# Minibinder swaps against a Thermoprotei CDC48 N-terminal subdomain protein

The target is the CDC48 N-terminal subdomain domain-containing protein from Thermoprotei.

Target sequence, possibly a single domain of the protein: MYVVSEKAAEEGKKRDIKALVAVIPPATQLRKREGPKVKERRIRVRLKPDIKEGELHISPSLAQELSIKEVAELSVPGKKKMRFKAVLDDKVPVNEVWVSEEVMKERGVADNTLATVRGA

Starting minibinder: SEEKLIDAITNLILEYVKEFEKQVENEIKFLEKKRGGKKLSKKEKEKIKEKIGKDLMKFLKNDLKRIYKEQGYVLEPEQVRAYRNIFYKFIGLN

This is the structural model for those sequences.
Amino acid sequence: MYVVSEKAAEEGKKRDIKALVAVIPPATQLRKREGPKVKERRIRVRLKPDIKEGELHISPSLAQELSIKEVAELSVPGKKKMRFKAVLDDKVPVNEVWVSEEVMKERGVADNTLATVRGA
Amino acid sequence: SEEKLIDAITNLILEYVKEFEKQVENEIKFLEKKRGGKKLSKKEKEKIKEKIGKDLMKFLKNDLKRIYKEQGYVLEPEQVRAYRNIFYKFIGLN
């Protein structure tokens, strides 16, 4: 008799959210919309003990998508923006960035925190 | 399709509600540990929730734009406000 109450509560919350979402007018008419876009990506911050202080490891494909060359800016909700030297590392999944465990724990950032990365 | 859009947005908002809860809990624990275990006041906790919720809403808005674009729709400001109200309702902000 465990976890079942949590799953039931989550399903109830999902049902309530869906009901509210469903009443929002579904579509403005199709039209071409062109506007400036800031290149950034939501990712999970992974804390690694072997990453150097000041470095952020990122997949080469994500860095290319975001035009990140030398400096990456990490935005964690509730925290000041952080800047790191970008290190291209093909071991990093495209939906993650890897940073120093010691540094980020000192700054109150938990492993797997949702954040945004962009080029600086 | 409209049903696919509704499902994608519903799942997205639910994921953001869960992330809010996790990040707020982590931030409160971090700050209380930093104060030698002294508990934060209700007002201090509300300020943390407000800041994290507003920052997460910025992320959510960008995800909503992406989902709408993928389905061939344009996300209008009034829809953003409606989705924000849903998100804020479930995280306990105004």

All structures and binding effects described here are computed, and however reasonable they look, none has been measured.

## Step 1: F59D

With the binder swap F59D, computed binding goes down. In the starting design, which is the first template, F59 on helix 2 rests against target R42, P77, L114, A115 and T116. The aspartate variant cannot be placed reliably on the target. Although R42 offers a positive charge, a short carboxylate is probably a poor cover for this largely nonpolar patch. The template is unchanged.

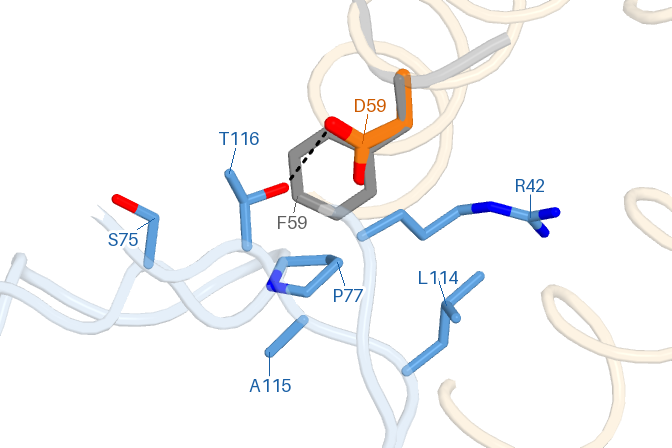
F59D beside target R42, P77, L114, A115 and T116, with the old side chain in gray, the new one in orange and target residues in blue. Only one of the repeated predictions is pictured each time, with dashes for its possible hydrogen bonds; the text follows the consensus of the predictions, so the two can differ.

## Step 2: F59M

F59M makes the modelled interaction much stronger. Methionine keeps the contacts with target P77, L114 and A115 and gives up those with R42 and T116. Target R42 gains a salt bridge to binder E15 and is no longer near the like charge of binder R66. A flexible hydrophobic chain may fill the patch while leaving R42 more freedom than a ring does. This variant becomes the template.

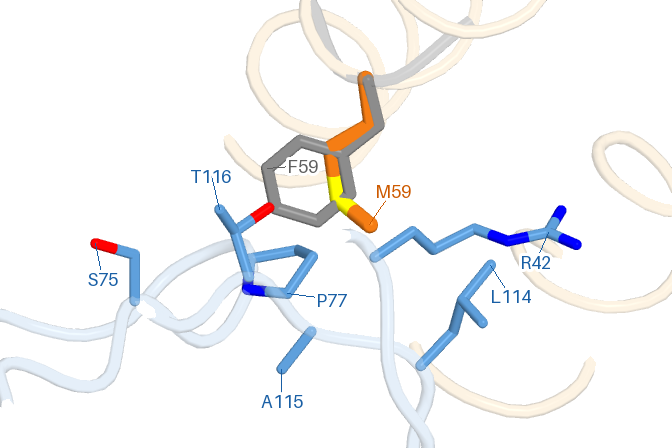
F59M among target R42, P77, L114, A115 and T116.

## Step 3: Q23S + D55L

Q23S + D55L is predicted to be severely damaging. In the template, Q23 on helix 1 touches target P77 and T113 and hydrogen-bonds to the L114 backbone. Binder D55 on helix 2 lies against target P77 and hydrogen-bonds to the G78 backbone. Serine may be too short for the first bond, and leucine's side chain cannot make the second. No dependable binding mode emerges, and both swaps are dropped.

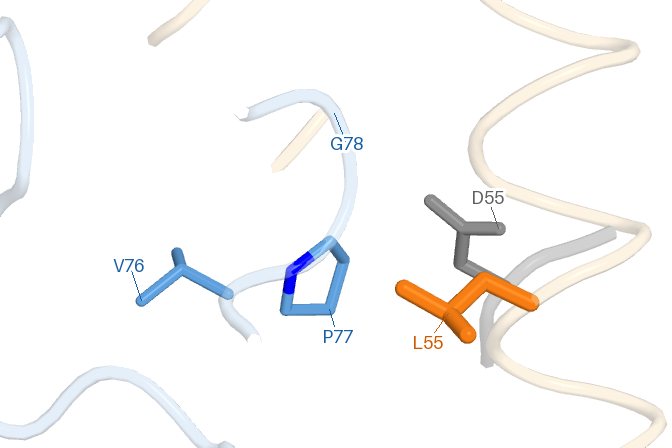
The D55L swap of this pair, with target V76, P77 and G78.

## Step 4: D55L

On its own, D55L underperforms in silico by a wide margin. The binder's placement is again uncertain, so this swap is enough for a large loss, and the effect of Q23S remains unknown. Leucine could in principle lie against target P77, which suggests that the missing hydrogen bond to the G78 backbone matters more. The template keeps D55.

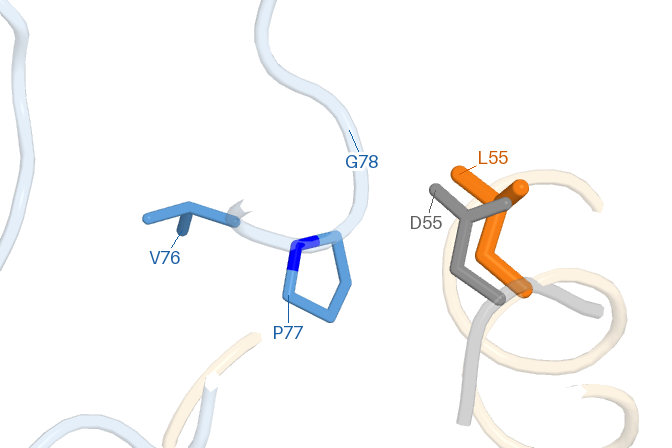
D55L next to target V76, P77 and G78.

## Step 5: L14F + N26D

The modelled interaction gets weaker with L14F + N26D, both on helix 1. Binder F14 retains leucine's contacts with target K13, K14 and I17 and adds E10, while binder K18 stops packing against E10. Binder N26 hydrogen-bonds to the target G108 backbone, whereas D26 only grazes A110. Aspartate cannot donate a hydrogen bond to a carbonyl, a possible cause that this pair does not isolate. Despite a new salt bridge from binder E76 to target R31, the pair is set aside.

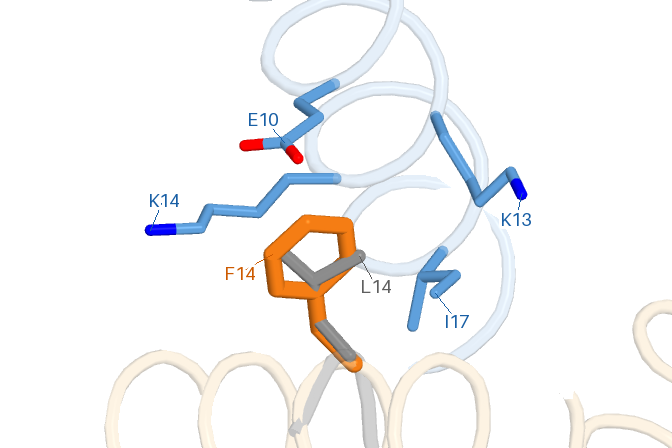
L14F with target E10, K13, K14 and I17.

## Step 6: L56R

Computed binding goes down sharply with L56R. Binder L56 on helix 2 sits against target P77, but arginine finds no lasting partner. The binder shifts, losing the salt bridges from its E15 to target R42 and R44 and the contact of its Y16 with target L114. A long, charged chain seems ill suited to this nonpolar spot, and L56 stays.

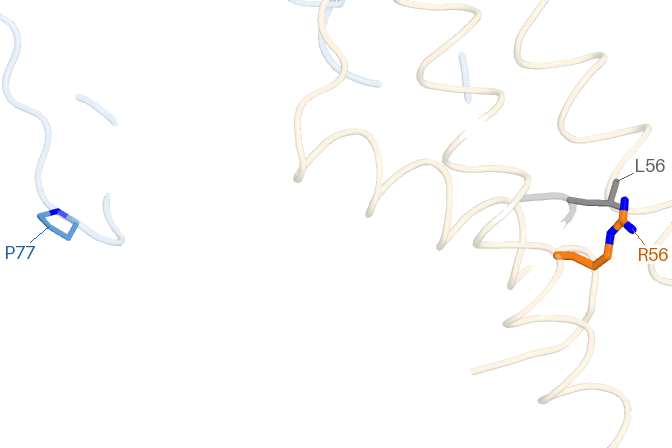
L56R near target P77.

## Step 7: N11Y + D63S

N11Y + D63S is predicted to be very harmful. The template's N11 on helix 1 hydrogen-bonds to target K14, and its D63 on helix 2 touches target R42 and forms a salt bridge with it. Tyrosine adds bulk and serine removes a complementary charge. Either could matter, but the variant has no trustworthy placement to inspect. Neither swap is kept.

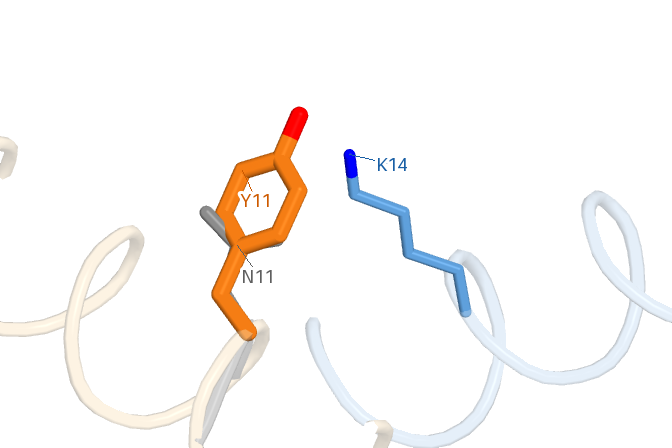
N11Y beside target K14, with the variant superimposed on the template's pose.

## Step 8: F30H + R66Y

F30H + R66Y is predicted to be tolerated, with computed binding about level. On helix 1, binder F30 covers target E106, R107 and G108, while the smaller histidine reaches only R107 and G108. On helix 2, Y66 removes a positive charge near target R41 but makes no consistent contact. Lost packing and relieved repulsion might cancel, or both might matter little. The template stays as it is.

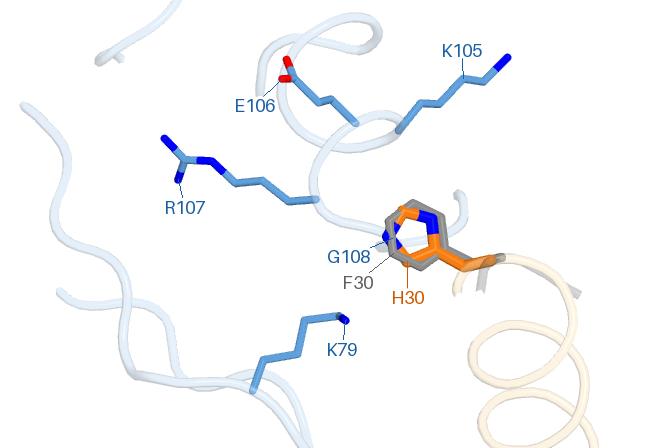
F30H with target K79 and K105 through G108.

## Step 9: G53A + L60M

G53A + L60M underperforms the template in silico. Neither of these helix 2 positions engages the target consistently, before or after, so the contacts do not explain the result. The swaps are discarded.

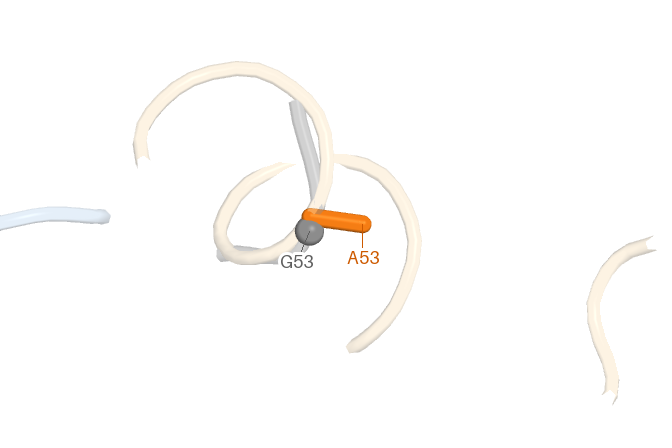
G53A, with no target residue near enough to be drawn.

## Step 10: V17E + M59L

With V17E + M59L, the modelled interaction gets weaker. Binder V17 on helix 1 only brushes target K13, while E17 lies against it and forms a salt bridge. Binder L59 keeps target L114 and A115 but loses methionine's contact with P77. Branched leucine may fit this patch less well, though the glutamate could carry a cost of its own. The template retains V17 and M59.

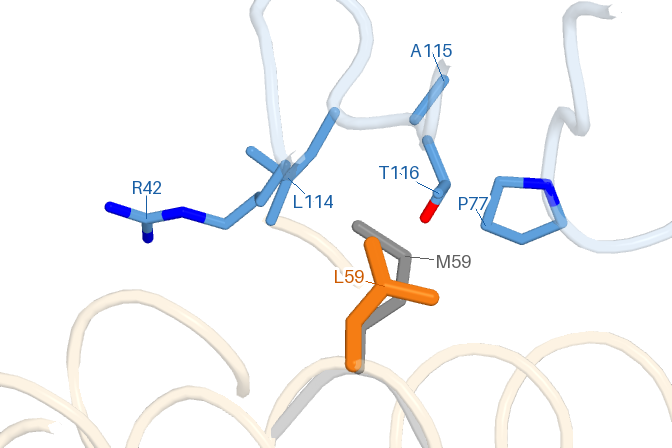
M59L among target R42, P77, L114, A115 and T116.

## Step 11: F30S + D55E

F30S + D55E sends computed binding far down, and the variant has no reliable position on the target. Serine removes the ring that covers target E106, R107 and G108. Glutamate preserves the charge of binder D55, but its extra length may spoil the hydrogen bond to the target G78 backbone. The two effects cannot be separated, and neither swap carries forward.

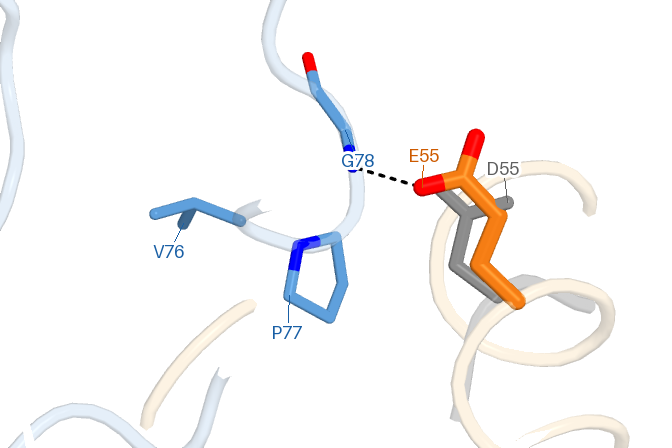
D55E beside target V76, P77 and G78.

## Step 12: N11Q + D55N

N11Q + D55N is predicted to be highly damaging. Both swaps are chemically conservative, yet the binding mode becomes uncertain. Glutamine lengthens the amide that bonds to target K14, and asparagine removes the charge facing the target G78 backbone. Every variant so far that replaces binder D55 fares far worse, suggesting that both its length and its charge matter, although only D55L is tested alone. The template is unchanged.

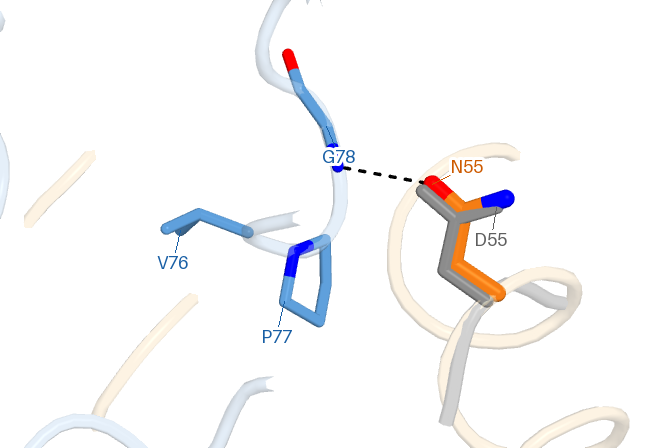
D55N with target V76, P77 and G78.

## Step 13: K69S + A82G

Computed binding goes up with K69S + A82G. Binder K69 on helix 2 forms a salt bridge with target E34, whereas S69 has no regular partner. On helix 3, binder A82 rests on target I24, which G82 hardly reaches, and binder Y83 loses touch with target V21. These are all losses, so the contacts leave the gain unexplained. Both swaps enter the template.

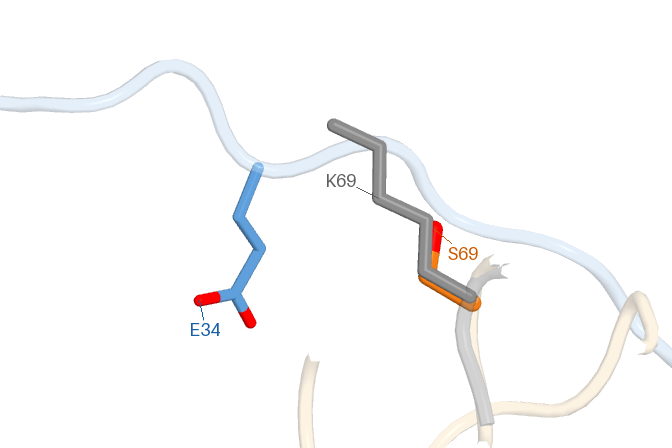
K69S near target E34.

## Step 14: Y68W + V74E

Y68W + V74E is predicted to be strongly advantageous. Binder Y68 on helix 2 touches target A27, and the broader tryptophan covers P26 as well. In the binder's following loop, V74 lies against target K32, while E74 makes a backbone-to-backbone hydrogen bond with Q29. Binder S69 and G72 also gain hydrogen bonds to target R31, though binder I6 loses contact with target V21.

The two loops appear to settle into a better fit. Because the E74 bond uses main-chain atoms, it shows no specific need for a negative charge, and neither swap can be credited alone. The pair joins the template.

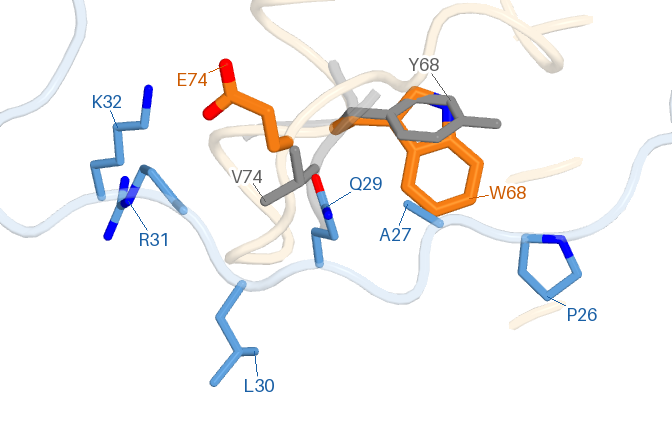
Y68W + V74E alongside target P26, A27 and Q29 through K32.

## Step 15: L12I + F30Y

L12I + F30Y, both on helix 1, is predicted to be harmful. Binder position 12 only skims target R42 with either side chain. Binder Y30 preserves the ring's contacts with target E106, R107 and G108 and adds a hydrogen bond to the E106 backbone. Elsewhere, binder D63 gains packing against target R42, and binder E76 loses it against target A27. These changes give no clear reason for the decline, and the pair is dropped.

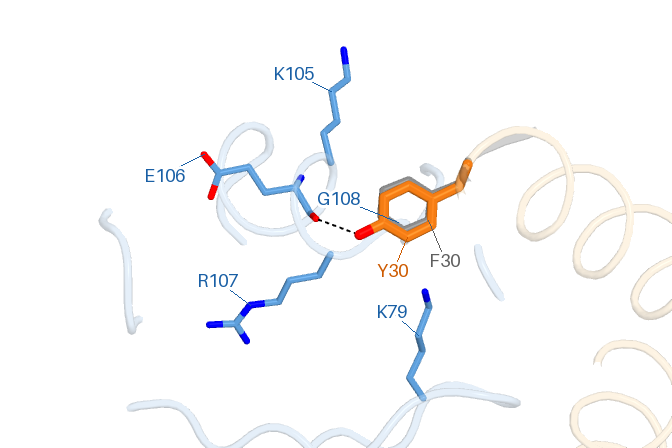
F30Y with target K79 and K105 through G108.

## Step 16: L12R + E21R

The modelled interaction weakens with L12R + E21R. On helix 1, binder R12 brings a positive charge close to target R42, and binder R21 forfeits the salt bridge that E21 makes with target K13. Farther away, binder S69 loses its bonds to target R31, which now pairs with binder E76. Added positive charge probably suits this basic surface poorly. The template keeps L12 and E21.

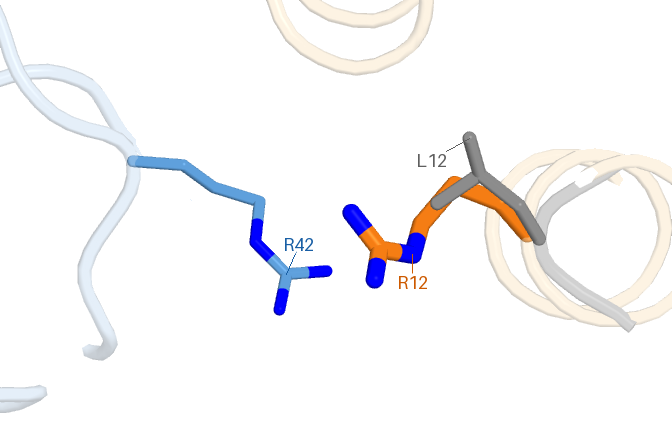
L12R beside target R42.

## Step 17: M59F

M59F, which restores the starting residue, underperforms in silico. In this template, methionine touches target R42, L114 and A115, while phenylalanine touches P77, L114, A115 and T116. Among the losses elsewhere is the salt bridge from binder E15 to target R42, the one gained in step 2. That supports the idea that methionine helps by accommodating R42, and M59 remains.

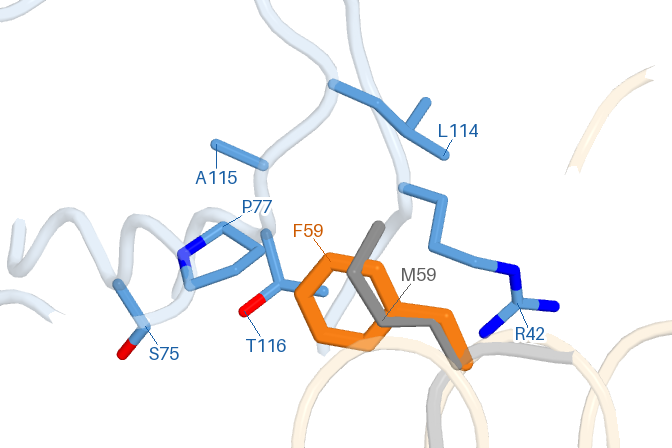
M59F among target R42, P77, L114, A115 and T116.

## Step 18: E76D + P77E

With the binder swaps E76D + P77E, computed binding goes down. Binder E76, in the loop before helix 3, touches target A27 and hydrogen-bonds to the T28 side chain and the T28 and Q29 backbones. D76 maintains none of this, plausibly because it is too short. A bond from binder S69 to target R31 and the contact of binder Y73 with target T28 also disappear. Binder position 77 has no persistent target partner either way, but removing its proline could alter the loop's shape. Neither swap is adopted.

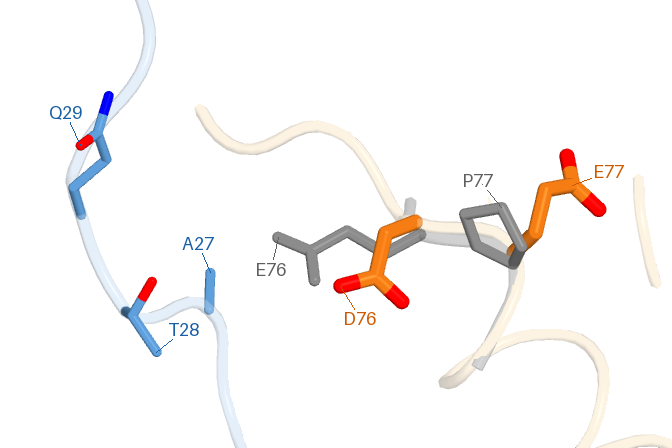
E76D + P77E with target A27, T28 and Q29.

## Final design: F59M + Y68W + K69S + V74E + A82G

The best design overall is the template from step 14. It far outperforms the starting design in silico, and its interface is predicted with confidence.

Final sequence: SEEKLIDAITNLILEYVKEFEKQVENEIKFLEKKRGGKKLSKKEKEKIKEKIGKDLMKMLKNDLKRIWSEQGYELEPEQVRGYRNIFYKFIGLN

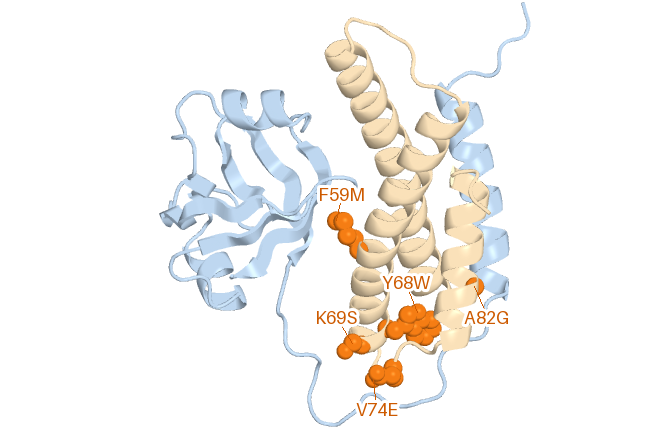
The whole final complex, with the target in pale blue, the binder in pale orange and side chains that differ from the start as orange spheres.

## What the predictions favor

Around target P77, G78, L114 and A115, the predictions favor nonpolar packing bordered by hydrogen bonds to the target backbone. The clearest evidence is at binder position 59, where methionine beats phenylalanine in two templates, and at D55 and L56, where single swaps are very costly. Binder E19, Q23 and N26 supply further bonds to the target backbone, and F30 lays a ring over target E106 through G108.

Along the target's basic residues, the favored design is acidic. Binder E3 and D7 pair with target K18, E21 with K13, E27 with K79, and E15, E19 and D63 with the R42 and R44 patch. Hydrophobic binder residues I9, I13, L14, I86 and F90 cover target I17, L20 and V21, though most of these positions are untested.

At the target loop from P26 to R31, the predictions favor binder W68 and E74 together, on a template carrying S69 and G82. This combination offers a broad aromatic surface and a set of hydrogen bonds that includes the long acidic side chain of binder E76.

The predictions argue against aspartate at binder position 59, arginine at 56 and replacing D55. On the weaker evidence of paired swaps, they also disfavor positive charges facing target R42 and K13, shortening binder E76, and changing the polar side chains of binder N11, N26 and D63. An extra salt bridge or hydrogen bond does not by itself guarantee stronger computed binding.